Designing a Minibinder for a Spiroplasma ATP-Binding Cassette Domain

The target is an ATP-binding cassette domain-containing protein from an unclassified Spiroplasma, and the sequence shown may be just one domain of it.

Target sequence: MKINMNKKISDFFQININDLEISENEIIGVMGANGSGKTTFLRLLSNNFKSSKNVKVDQNYSYCILQQISDFGLVKLVDLVIMFNNLNKKNIDINKFFDNYDLLPFKEAYFIKLSPGQQQRFKFMLIQLFKTDILILDETFNFLDSAWKNKLLNDIKEIKNNYKNLFIIDHDLEKIKQICNRIICFKNGEIVIDSKDVNSINQIDIDNILVK

The binder has 69 residues, arranged as three helices and a tail.

Starting binder sequence: MTKEERDELYIKTLIHAAVMVPNDPELDKRVKKFLKKEGIAEKTVEDARKEINRRLAEKRGLPNLDELN

Modelled complex:
């Protein structure tokens, strides 16, 4: 897909991306400092804002996004899974699905009562109930211990071929190199690194962008 | 569970579905059909996206994308 995005965000911040080409099977690590435009870029790309003639994409893809902010309130985990399973016309083994994520004992628990790590695992469960062209993972490894980070890393490697493209926002260059075949880095609303040779990118290259 | 509690549950669930899969007309059709079947006040996928964009902007200090134009 080809992306042109020239969108004013505030009086002091604008996204400027010209002729960004993304081929099928690219798994793209997205890096940059907070406020660099990386999250705003993916939000604009996935939401396809009609009022924005400044956001042009030549493909009409569907997107699934793992969001950091979720408030299911006083909703039981099993009720969420049943609703999404029915909404998306899936037929899953509910107990086996929960067991795969060590959440079977918490099936009847309220989402708000889960630990942050349990909430993060449950959100990753939910994205698997949708079928879309593109998957966007926004800080998927937050709140997880090393064992669960490695499990989700392996799960991502297994599912990545189900999508035309994957976008991963993370600050851990090592994890990005294990999953991604392209790295893009944002600074001041612009792409300042775009490399299909992920192994050539060093932590020093990333640190120089984050500081300057 | 009261009808109001059930309706709140379904509305919150549909808001999160809309946030996870934005801009999908087939999902929007299924959401509307589901709301009618359950007899609850209709919420659109678009309303759900606007609310989540507002919450993201608030919590993360990000721009609310629906207010840019």
């Amino acid at each position: 897909m080809k992306i042109n995005m020239n969108k004013k965000i505030s009086d002091f911040f604008q996204i400027n991306i010209n002729d960004l080409e993304i081929s099928e099977n690219e798994i793209i690590g997205v890096m940059g400092a907070n406020g660099s435009g990386k999250t705003t870029f993916l939000r604009l790309l996935s939401n396809n804002f009609k009022s924005s003639k400044n956001v042009k994409v030549d493909q009409n893809y569907s997107y699934c996004i793992l969001q950091q902010i979720s408030d299911f309130g006083l909703v039981k985990l099993v009720d969420l899974v049943i609703m999404f399973n029915n909404l998306n016309k899936k037929n899953i083994d509910i107990n086996k699905f929960f067991d795969n994520y060590d959440l079977l004992p918490f099936k009847e628990a309220y989402f708000i009562k889960l630990s942050p790590g349990q909430q993060q695992r449950f959100k990753f469960m939910l994205i698997q109930l949708f079928k879309t062209d593109i998957l966007i993972l926004d800080e998927t490894f937050n709140f997880l211990d090393s064992a669960w980070k490695n499990k989700l890393l392996n799960d991502i490697k297994e599912i990545k071929n189900n999508y035309k493209n994957l976008f991963i926002i993370d600050h851990d260059l090592e994890k990005i190199k294990q999953i991604c075949n392209r790295i893009i880095c944002f600074k001041n609303g612009e792409i300042v690194i775009d490399s299909k040779d992920v192994n050539s990118i060093n932590q020093i290259d990333i640190d120089n962008i984050l500081v300057k | 569970m009261t009808k109001e509690e059930r309706d709140e549950l379904y509305i919150k669930t549909l808001i999160h579905a809309a946030v996870m899969v934005p801009n999908d007309p087939e999902l929007d059709k299924r959401v509307k059909k589901f709301l009618k079947k359950e007899g609850i006040a209709e919420k659109t996928v678009e309303d759900a996206r606007k609310e989540i964009n507002r919450r993201l902007a608030e919590k993360r200090g990000l721009p609310n994308l629906d207010e840019l134009n």

The target's site includes a hydrophobic patch formed by Leu80, Met83, Phe84, Leu87 and Phe130, a strand carrying Ile65, and a loop around Phe72. A further region includes Lys7, Arg43 and Leu44. Every structure here, and every gain, loss or neutral effect, is a computational estimate rather than a measurement.

Each variant is compared with the parent sequence, meaning the best design so far. Swapped residues always belong to the binder, and the residues they touch belong to the target.

Variant 1. Met20 to Tyr is paired with Arg49 to Asn. Met20, on helix 1, lies against target Leu126, Ile127 and Phe130 and forms a backbone hydrogen bond with Ile65, while Arg49, on helix 3, has no lasting contact. The pair is predicted to be damaging. The complex can no longer be modelled with confidence. A rigid ring may not fit where flexible methionine does, though the second swap could also contribute.

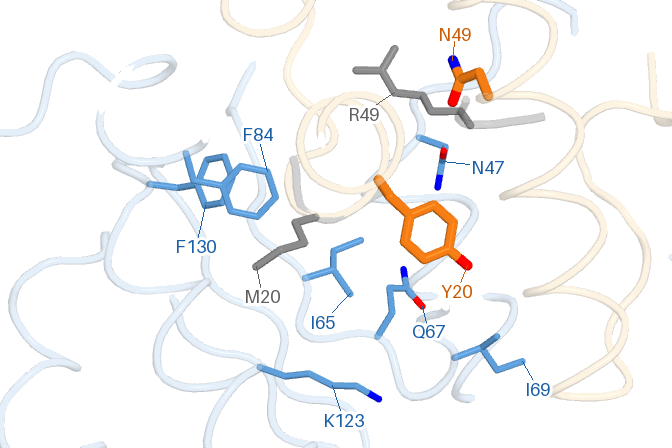
Met20 to Tyr and Arg49 to Asn are laid onto the parent's pose near target Ile65, Phe84 and Phe130, with old side chains gray, new ones orange and target residues blue. In every panel, a dashed line is a polar contact in that particular model; the discussion ignores those that don't recur across predictions.

Variant 2. His16 to Leu comes with Asp24 to Asn. His16, on helix 1, rests on target Ser70, Asp71 and Phe72, and the loop residue Asp24 grazes Ser62. These swaps are expected to enhance affinity, and the variant becomes the parent sequence. Leu16 reaches target Ile69, Phe72, Leu80 and Phe84, and Asn24 settles against Ser62, although binder Arg30 loses its hydrogen bonds. Added hydrophobic burial or removal of a charge could explain the gain.

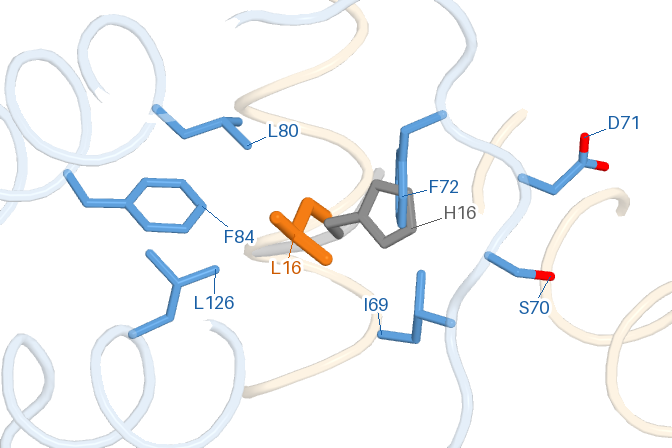
His16 to Leu is shown with target Ile69, Asp71, Phe72, Leu80 and Phe84.

Variant 3. The swaps are Asn23 to Asp and Glu46 to Leu. Asn23, in the loop after helix 1, hydrogen-bonds to the backbone of target Asn47, whereas Glu46, on helix 3, has no regular partner. The combination is predicted to diminish binding. Asp23 only skims target Asn47 and Asn48, and Leu46 stays off the interface. Aspartate lacks the amide's hydrogen-bond donor, which may be why the bond disappears.

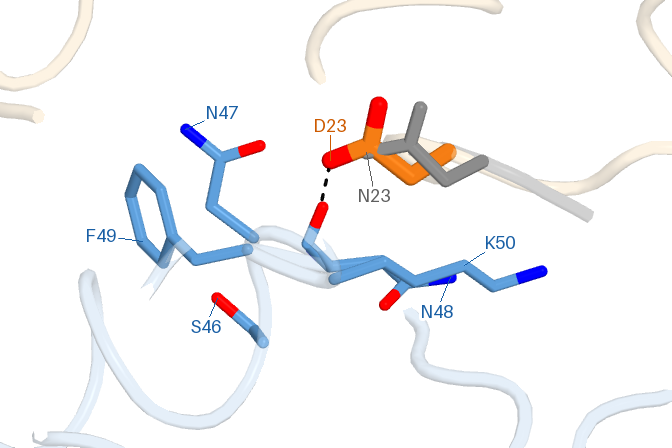
Asn23 to Asp is shown beside target Ser46, Asn47 and Asn48.

Variant 4. Leu27 to Phe alters a helix 2 residue that meets target Leu87 and Phe130. The swap is expected to reduce affinity. Phe27 keeps the same partners, while binder Val21 loses target Cys64 and binder Leu65 gains target Asn47. The ring perhaps disturbs the neighbouring loop without finding new surface to cover.

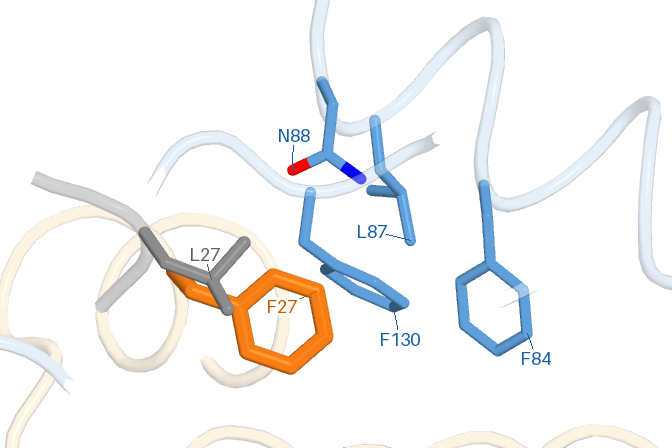
Leu27 to Phe is shown with target Phe84, Leu87, Asn88 and Phe130.

Variant 5. Leu16 to Arg accompanies Ala17 to Gly on helix 1. Leu16 contacts target Ile69, Phe72, Leu80 and Phe84, and Ala17 sits on Phe84 and Phe130. Together they are predicted to be damaging. Arg16 hydrogen-bonds to the backbone of target Asp71 but gives up the hydrophobic contacts, and Gly17 hardly reaches the patch. Lost packing is a likely cause, and glycine may also loosen the helix.

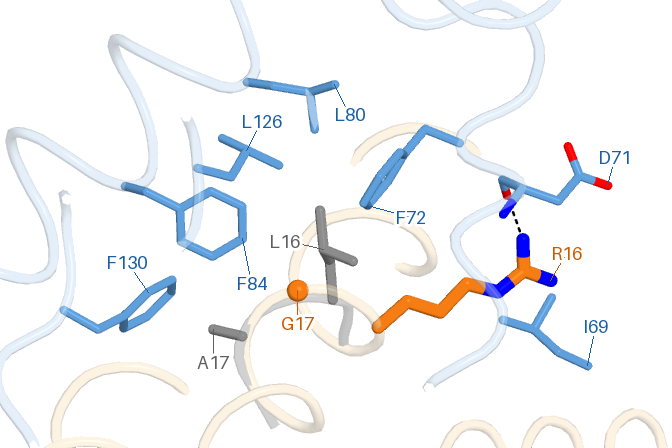
Leu16 to Arg and Ala17 to Gly are shown near target Asp71, Phe72, Phe84 and Phe130.

Variant 6. Thr13 to Leu enlarges a helix 1 residue facing target Leu80, Met83 and Phe84. In this parent, the swap is predicted to diminish binding. Leu13 gains target Val75 but loses Phe84. Binder Leu9 and Lys12 lose contacts, and binder Arg55 loses its salt bridge to target Asp71. With Leu16 one turn away, the larger side chain may crowd this face of the helix.

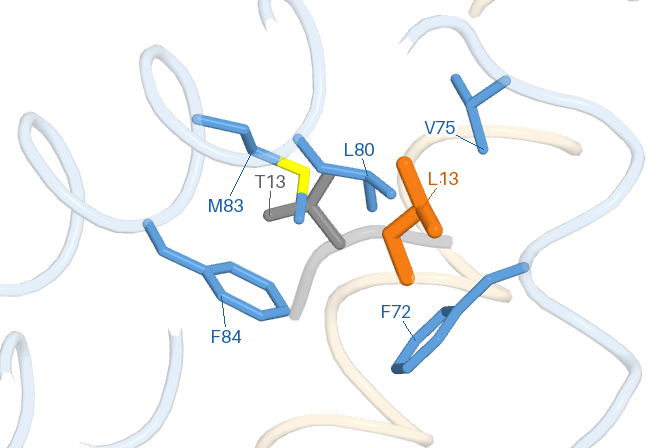
Thr13 to Leu is shown among target Val75, Leu80, Met83 and Phe84.

Variant 7. This variant combines Met20 to Ile, Pro22 to Tyr and Leu62 to Gln. Met20 contacts target Ile65, Leu126, Ile127 and Phe130, Pro22 touches Ile65, and Leu62, in the tail, covers Thr39 and Arg43. The set is expected to reduce affinity. Ile20 keeps the backbone bond but none of the packing, and Gln62 retains only target Thr39. Tyr22 adds contacts, including a backbone bond to target Tyr63, but these apparently do not offset the losses. Branched isoleucine may lack methionine's reach.

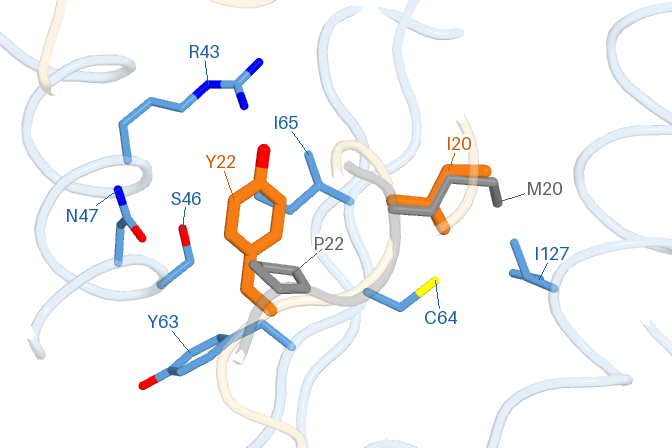
Met20 to Ile and Pro22 to Tyr are shown with target Asn47, Tyr63, Ile65 and Ile127.

Variant 8. Asn69 to His changes the binder's last residue, which has a backbone hydrogen bond with target Lys7. The swap is predicted to be tolerated, with essentially no change, and the parent sequence stays. His69 keeps the bond, which probably depends little on the difference between these side chains.

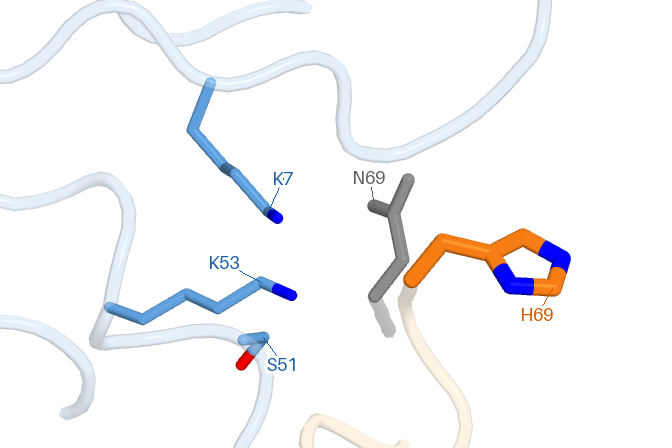
Asn69 to His is shown near target Lys7, Ser51 and Lys53.

Variant 9. Asn24 to Thr, Leu27 to Ser and Pro63 to Glu are made together. Asn24 touches target Ser62, and Leu27 meets Leu87 and Phe130. Pro63, in the tail, rests on target Ile9 and makes a backbone hydrogen bond with Arg43. The predicted effect is severely damaging. No reliable binding arrangement emerges. Polar replacements at 27 and 63 may weaken separate hydrophobic anchors at once, but the blame cannot be divided.

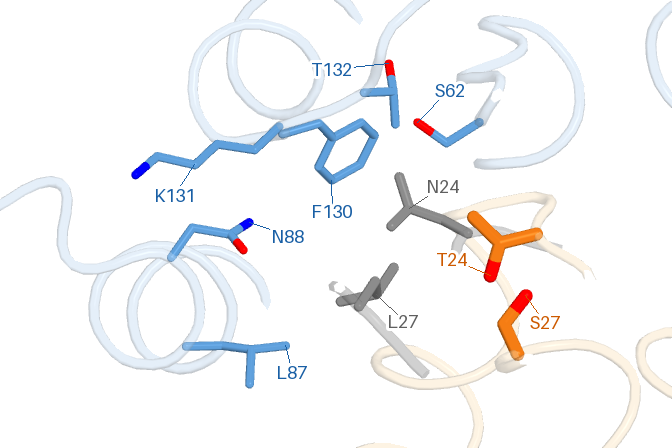
Asn24 to Thr and Leu27 to Ser are shown near target Ser62, Leu87 and Phe130.

Variant 10. Ile15 to Phe is joined by Lys59 to Trp. Ile15, on helix 1, brushes target Phe72, and Lys59, on helix 3, hydrogen-bonds to Ser70. Binding is predicted to diminish. Phe15 merely grazes target Asp71, Trp59 trades the hydrogen bond for packing on Ile69, and the tail loses target Leu44 and Lys7. The rings seem to bury too little to repay those losses.

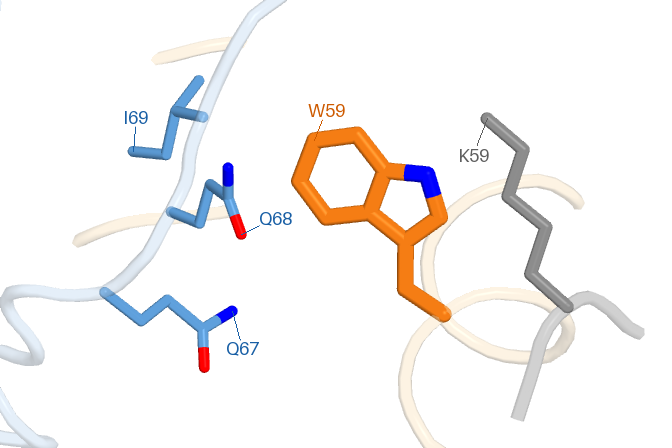
Lys59 to Trp is shown near target Gln67, Gln68 and Ile69, with the old binder laid onto the new pose.

Variant 11. Lys12 to Trp replaces a helix 1 residue that leans on target Val75. The swap is expected to reduce affinity. Trp12 spreads over target Phe72, Gly73 and Val75, but binder Leu16 loses target Leu80, binder Leu27 loses target Phe130, and the salt bridge to target Asp71 goes. Extra contact at the rim apparently costs contact at the centre.

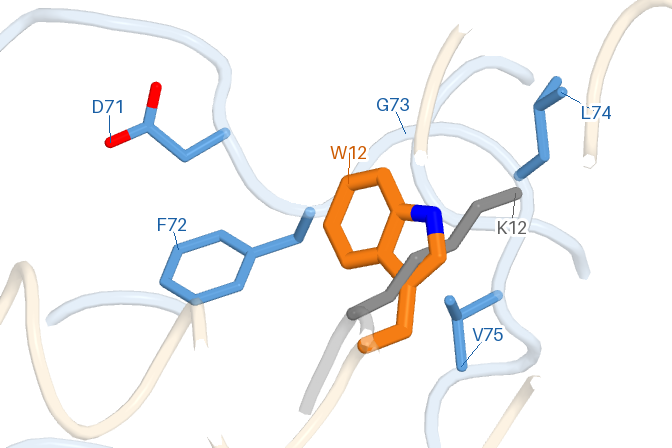
Lys12 to Trp is shown with target Phe72, Gly73 and Val75.

Variant 12. Here Asn53 to Pro is combined with Leu65 to Phe. Asn53, on helix 3, lightly touches target Arg43, and Leu65, in the tail, nestles against Arg43, Leu44 and Phe49. The pair is predicted to be damaging. Pro53 has no stable contact, Phe65 scarcely reaches target Leu44, and binder Arg60 loses its salt bridges to target Asp138 and Glu139. Proline may distort the helix, and the ring may fit poorly in leucine's place.

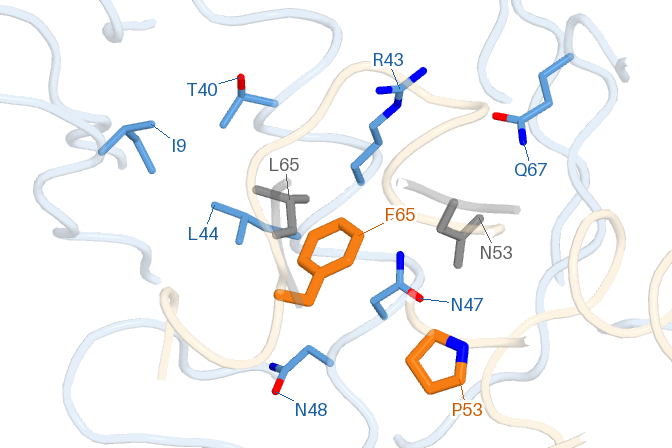
Leu65 to Phe and Asn53 to Pro are shown near target Arg43, Leu44 and Asn47.

Variant 13. The swaps are Leu9 to Val, Asn23 to Ser and Arg30 to Gln. Leu9, on helix 1, contacts target Asp79 and Met83, Asn23 bonds to the Asn47 backbone, and Arg30, on helix 2, lies along Leu87. The variant is expected to reduce affinity. Val9 shifts to target Val75, Ser23 bonds to the Ser46 backbone instead, and Gln30 almost leaves Leu87. Binder positions 16, 17 and 20 also lose packing, suggesting that the shorter side chains seat helix 1 less snugly.

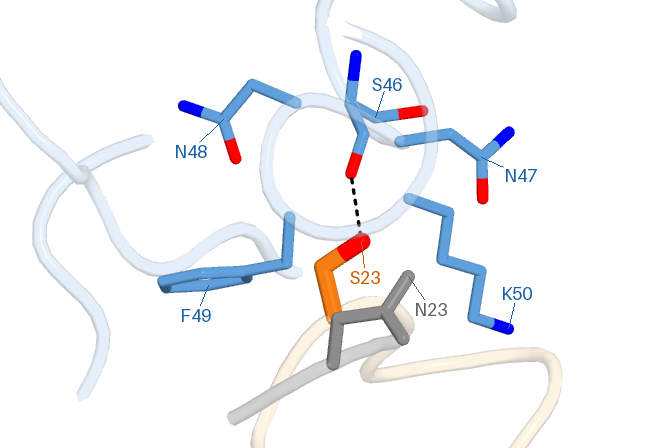
Asn23 to Ser is shown beside target Ser46, Asn47 and Asn48.

Variant 14. Lys59 to Tyr comes with Asp66 to Leu. Lys59 hydrogen-bonds to target Ser70, while Asp66, in the tail, has no consistent partner. These swaps are predicted to diminish binding. Tyr59 finds no lasting contact, Leu66 only brushes target Asn47, and the tail's backbone bonds to target Arg43 and Lys7 disappear. As in variant 10, polar bonds seem to be surrendered for little burial.

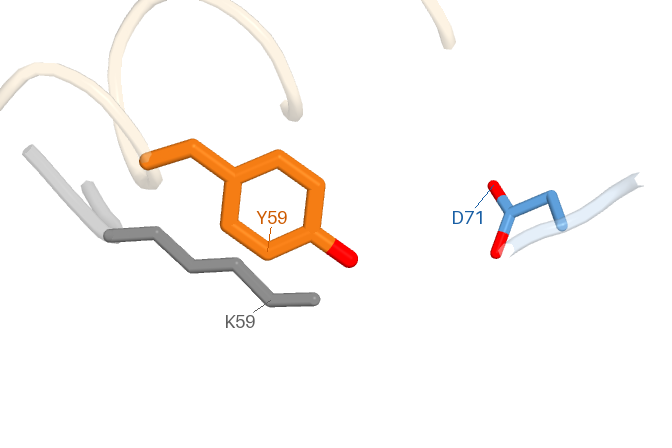
Lys59 to Tyr is shown near target Asp71, with the old binder laid onto the new pose.

Variant 15. Thr13 to Leu, Leu16 to His and Ala18 to Lys all fall on helix 1. Thr13 touches target Leu80, Met83 and Phe84, Leu16 touches Ile69, Phe72, Leu80 and Phe84, and Ala18 is off the interface. The combination is predicted to boost binding greatly and becomes the parent sequence. Leu13 covers target Val75, Asp79, Leu80 and Met83. His16 packs against target Asp71, Phe72 and Leu80 and hydrogen-bonds to the Asp71 and Phe72 backbone, while Lys18 has no regular contact.

Leu13 alone was unfavorable in variant 6, so its value appears to depend on context. Histidine may leave it room by favoring the target's loop, although a contribution from Lys18 cannot be excluded. Since His16 is the starting residue, Asn24 is all that survives from variant 2.

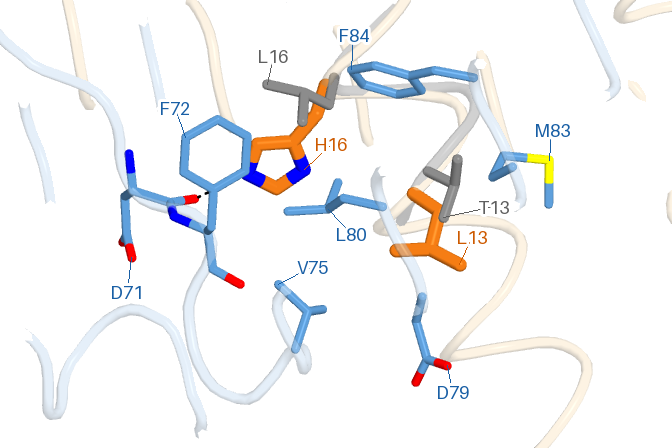
Leu16 to His and Thr13 to Leu are shown with target Asp71, Phe72, Val75, Asp79, Leu80 and Met83.

Variant 16. Phe34 to Tyr is paired with Arg60 to His. Phe34, on helix 2, touches target Met83, and Arg60, on helix 3, rests on Ile69 and forms a salt bridge with Asp138. Affinity is expected to be reduced. Both replacements keep their packing partners, but the salt bridge is lost and binder Leu13 and His16 shed some contacts. Histidine, shorter and mostly uncharged, is probably a poor partner for the aspartate, though the tyrosine may matter too.

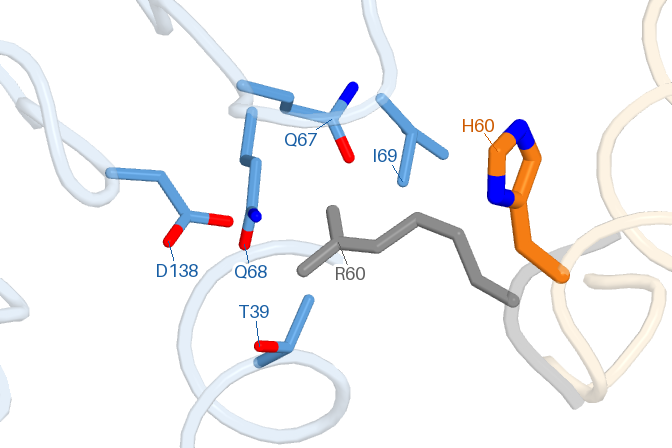
Arg60 to His is shown with target Gln68, Ile69 and Asp138.

Variant 17. The tail receives Leu65 to Gln, Leu68 to Phe and Asn69 to Trp. Leu65 contacts target Arg43, Leu44 and Asn47, Leu68 touches Phe49, and Asn69 has its backbone bond with Lys7. The set is expected to reduce affinity sharply. Phe68 stays on target Phe49, but Gln65 and Trp69 lose their hold and the binder shifts position. The tail plausibly helps orient the whole binder, with Leu65 as a hydrophobic anchor.

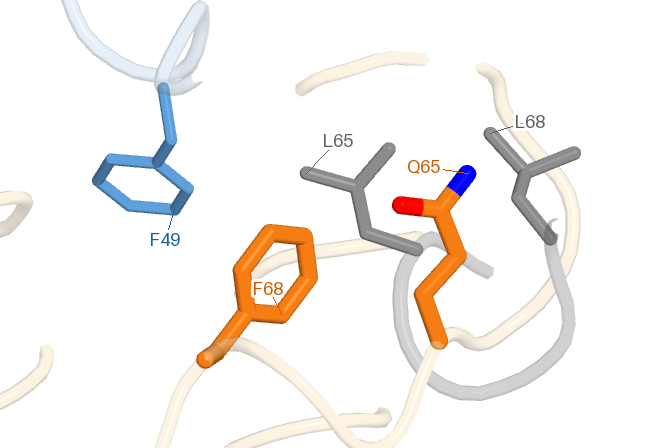
Leu68 to Phe and Leu65 to Gln are shown near target Phe49, with the old binder laid onto the new pose.

Variant 18. Ile15 to Ala trims a helix 1 residue with no persistent target contact in this parent. The swap is predicted to be advantageous and is kept. Ala15 also stays clear of the target, while binder Leu13 loses target Val75 and binder His16 loses its packing on target Asp71 and its bond to the Phe72 backbone. The contacts do not explain the gain. Alanine's strong preference for helices may help.

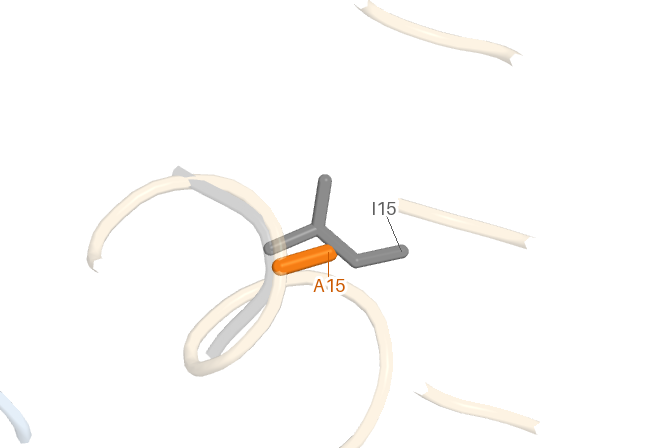
Ile15 to Ala is shown with no target residue close enough to be drawn.

Variant 18 is the best design overall. It carries Thr13 to Leu, Ile15 to Ala, Ala18 to Lys and Asp24 to Asn. Its interface is modelled with confidence, and it is predicted to bind far better than the starting design.

Final binder sequence: MTKEERDELYIKLLAHAKVMVPNNPELDKRVKKFLKKEGIAEKTVEDARKEINRRLAEKRGLPNLDELN

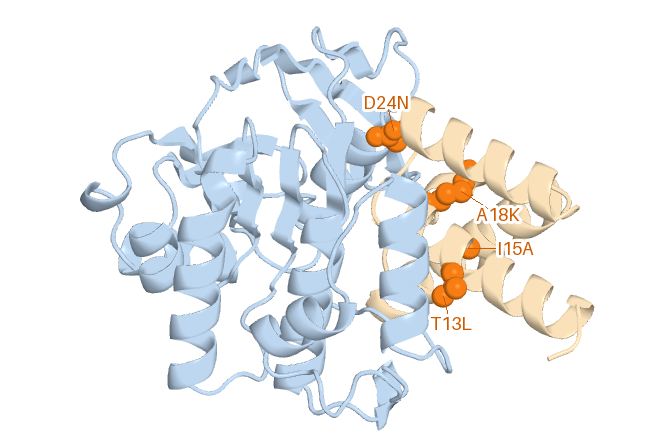
The whole final complex is shown with the target pale blue, the binder pale orange and the side chains that differ from the start as orange spheres.

For this target, the predictions favor closely fitted nonpolar side chains over the hydrophobic patch. On the binder, that means flexible Met20 against target Leu126, Ile127 and Phe130, small Ala17 against Phe84, and leucine at 27 against Leu87. Positions 13 and 16 are best chosen together, with Leu13 favored in the company of His16 and Lys18. Off the interface, alanine is preferred to isoleucine at 15.

Around the patch, the predictions favor an amide at binder position 23 for the target Asn47 backbone, Lys59 beside the target's loop, and arginine at 60 for target Asp138. In the tail, they favor keeping Leu62, Pro63 and Leu65 against the region around target Arg43, while position 69 accepts asparagine or histidine. They argue against large aromatics at binder positions 12 and 27 and, with less certainty because those swaps came in combinations, against aromatics at 20, 59 and 65, glycine or proline within the helices, and polar replacements for the hydrophobic anchors.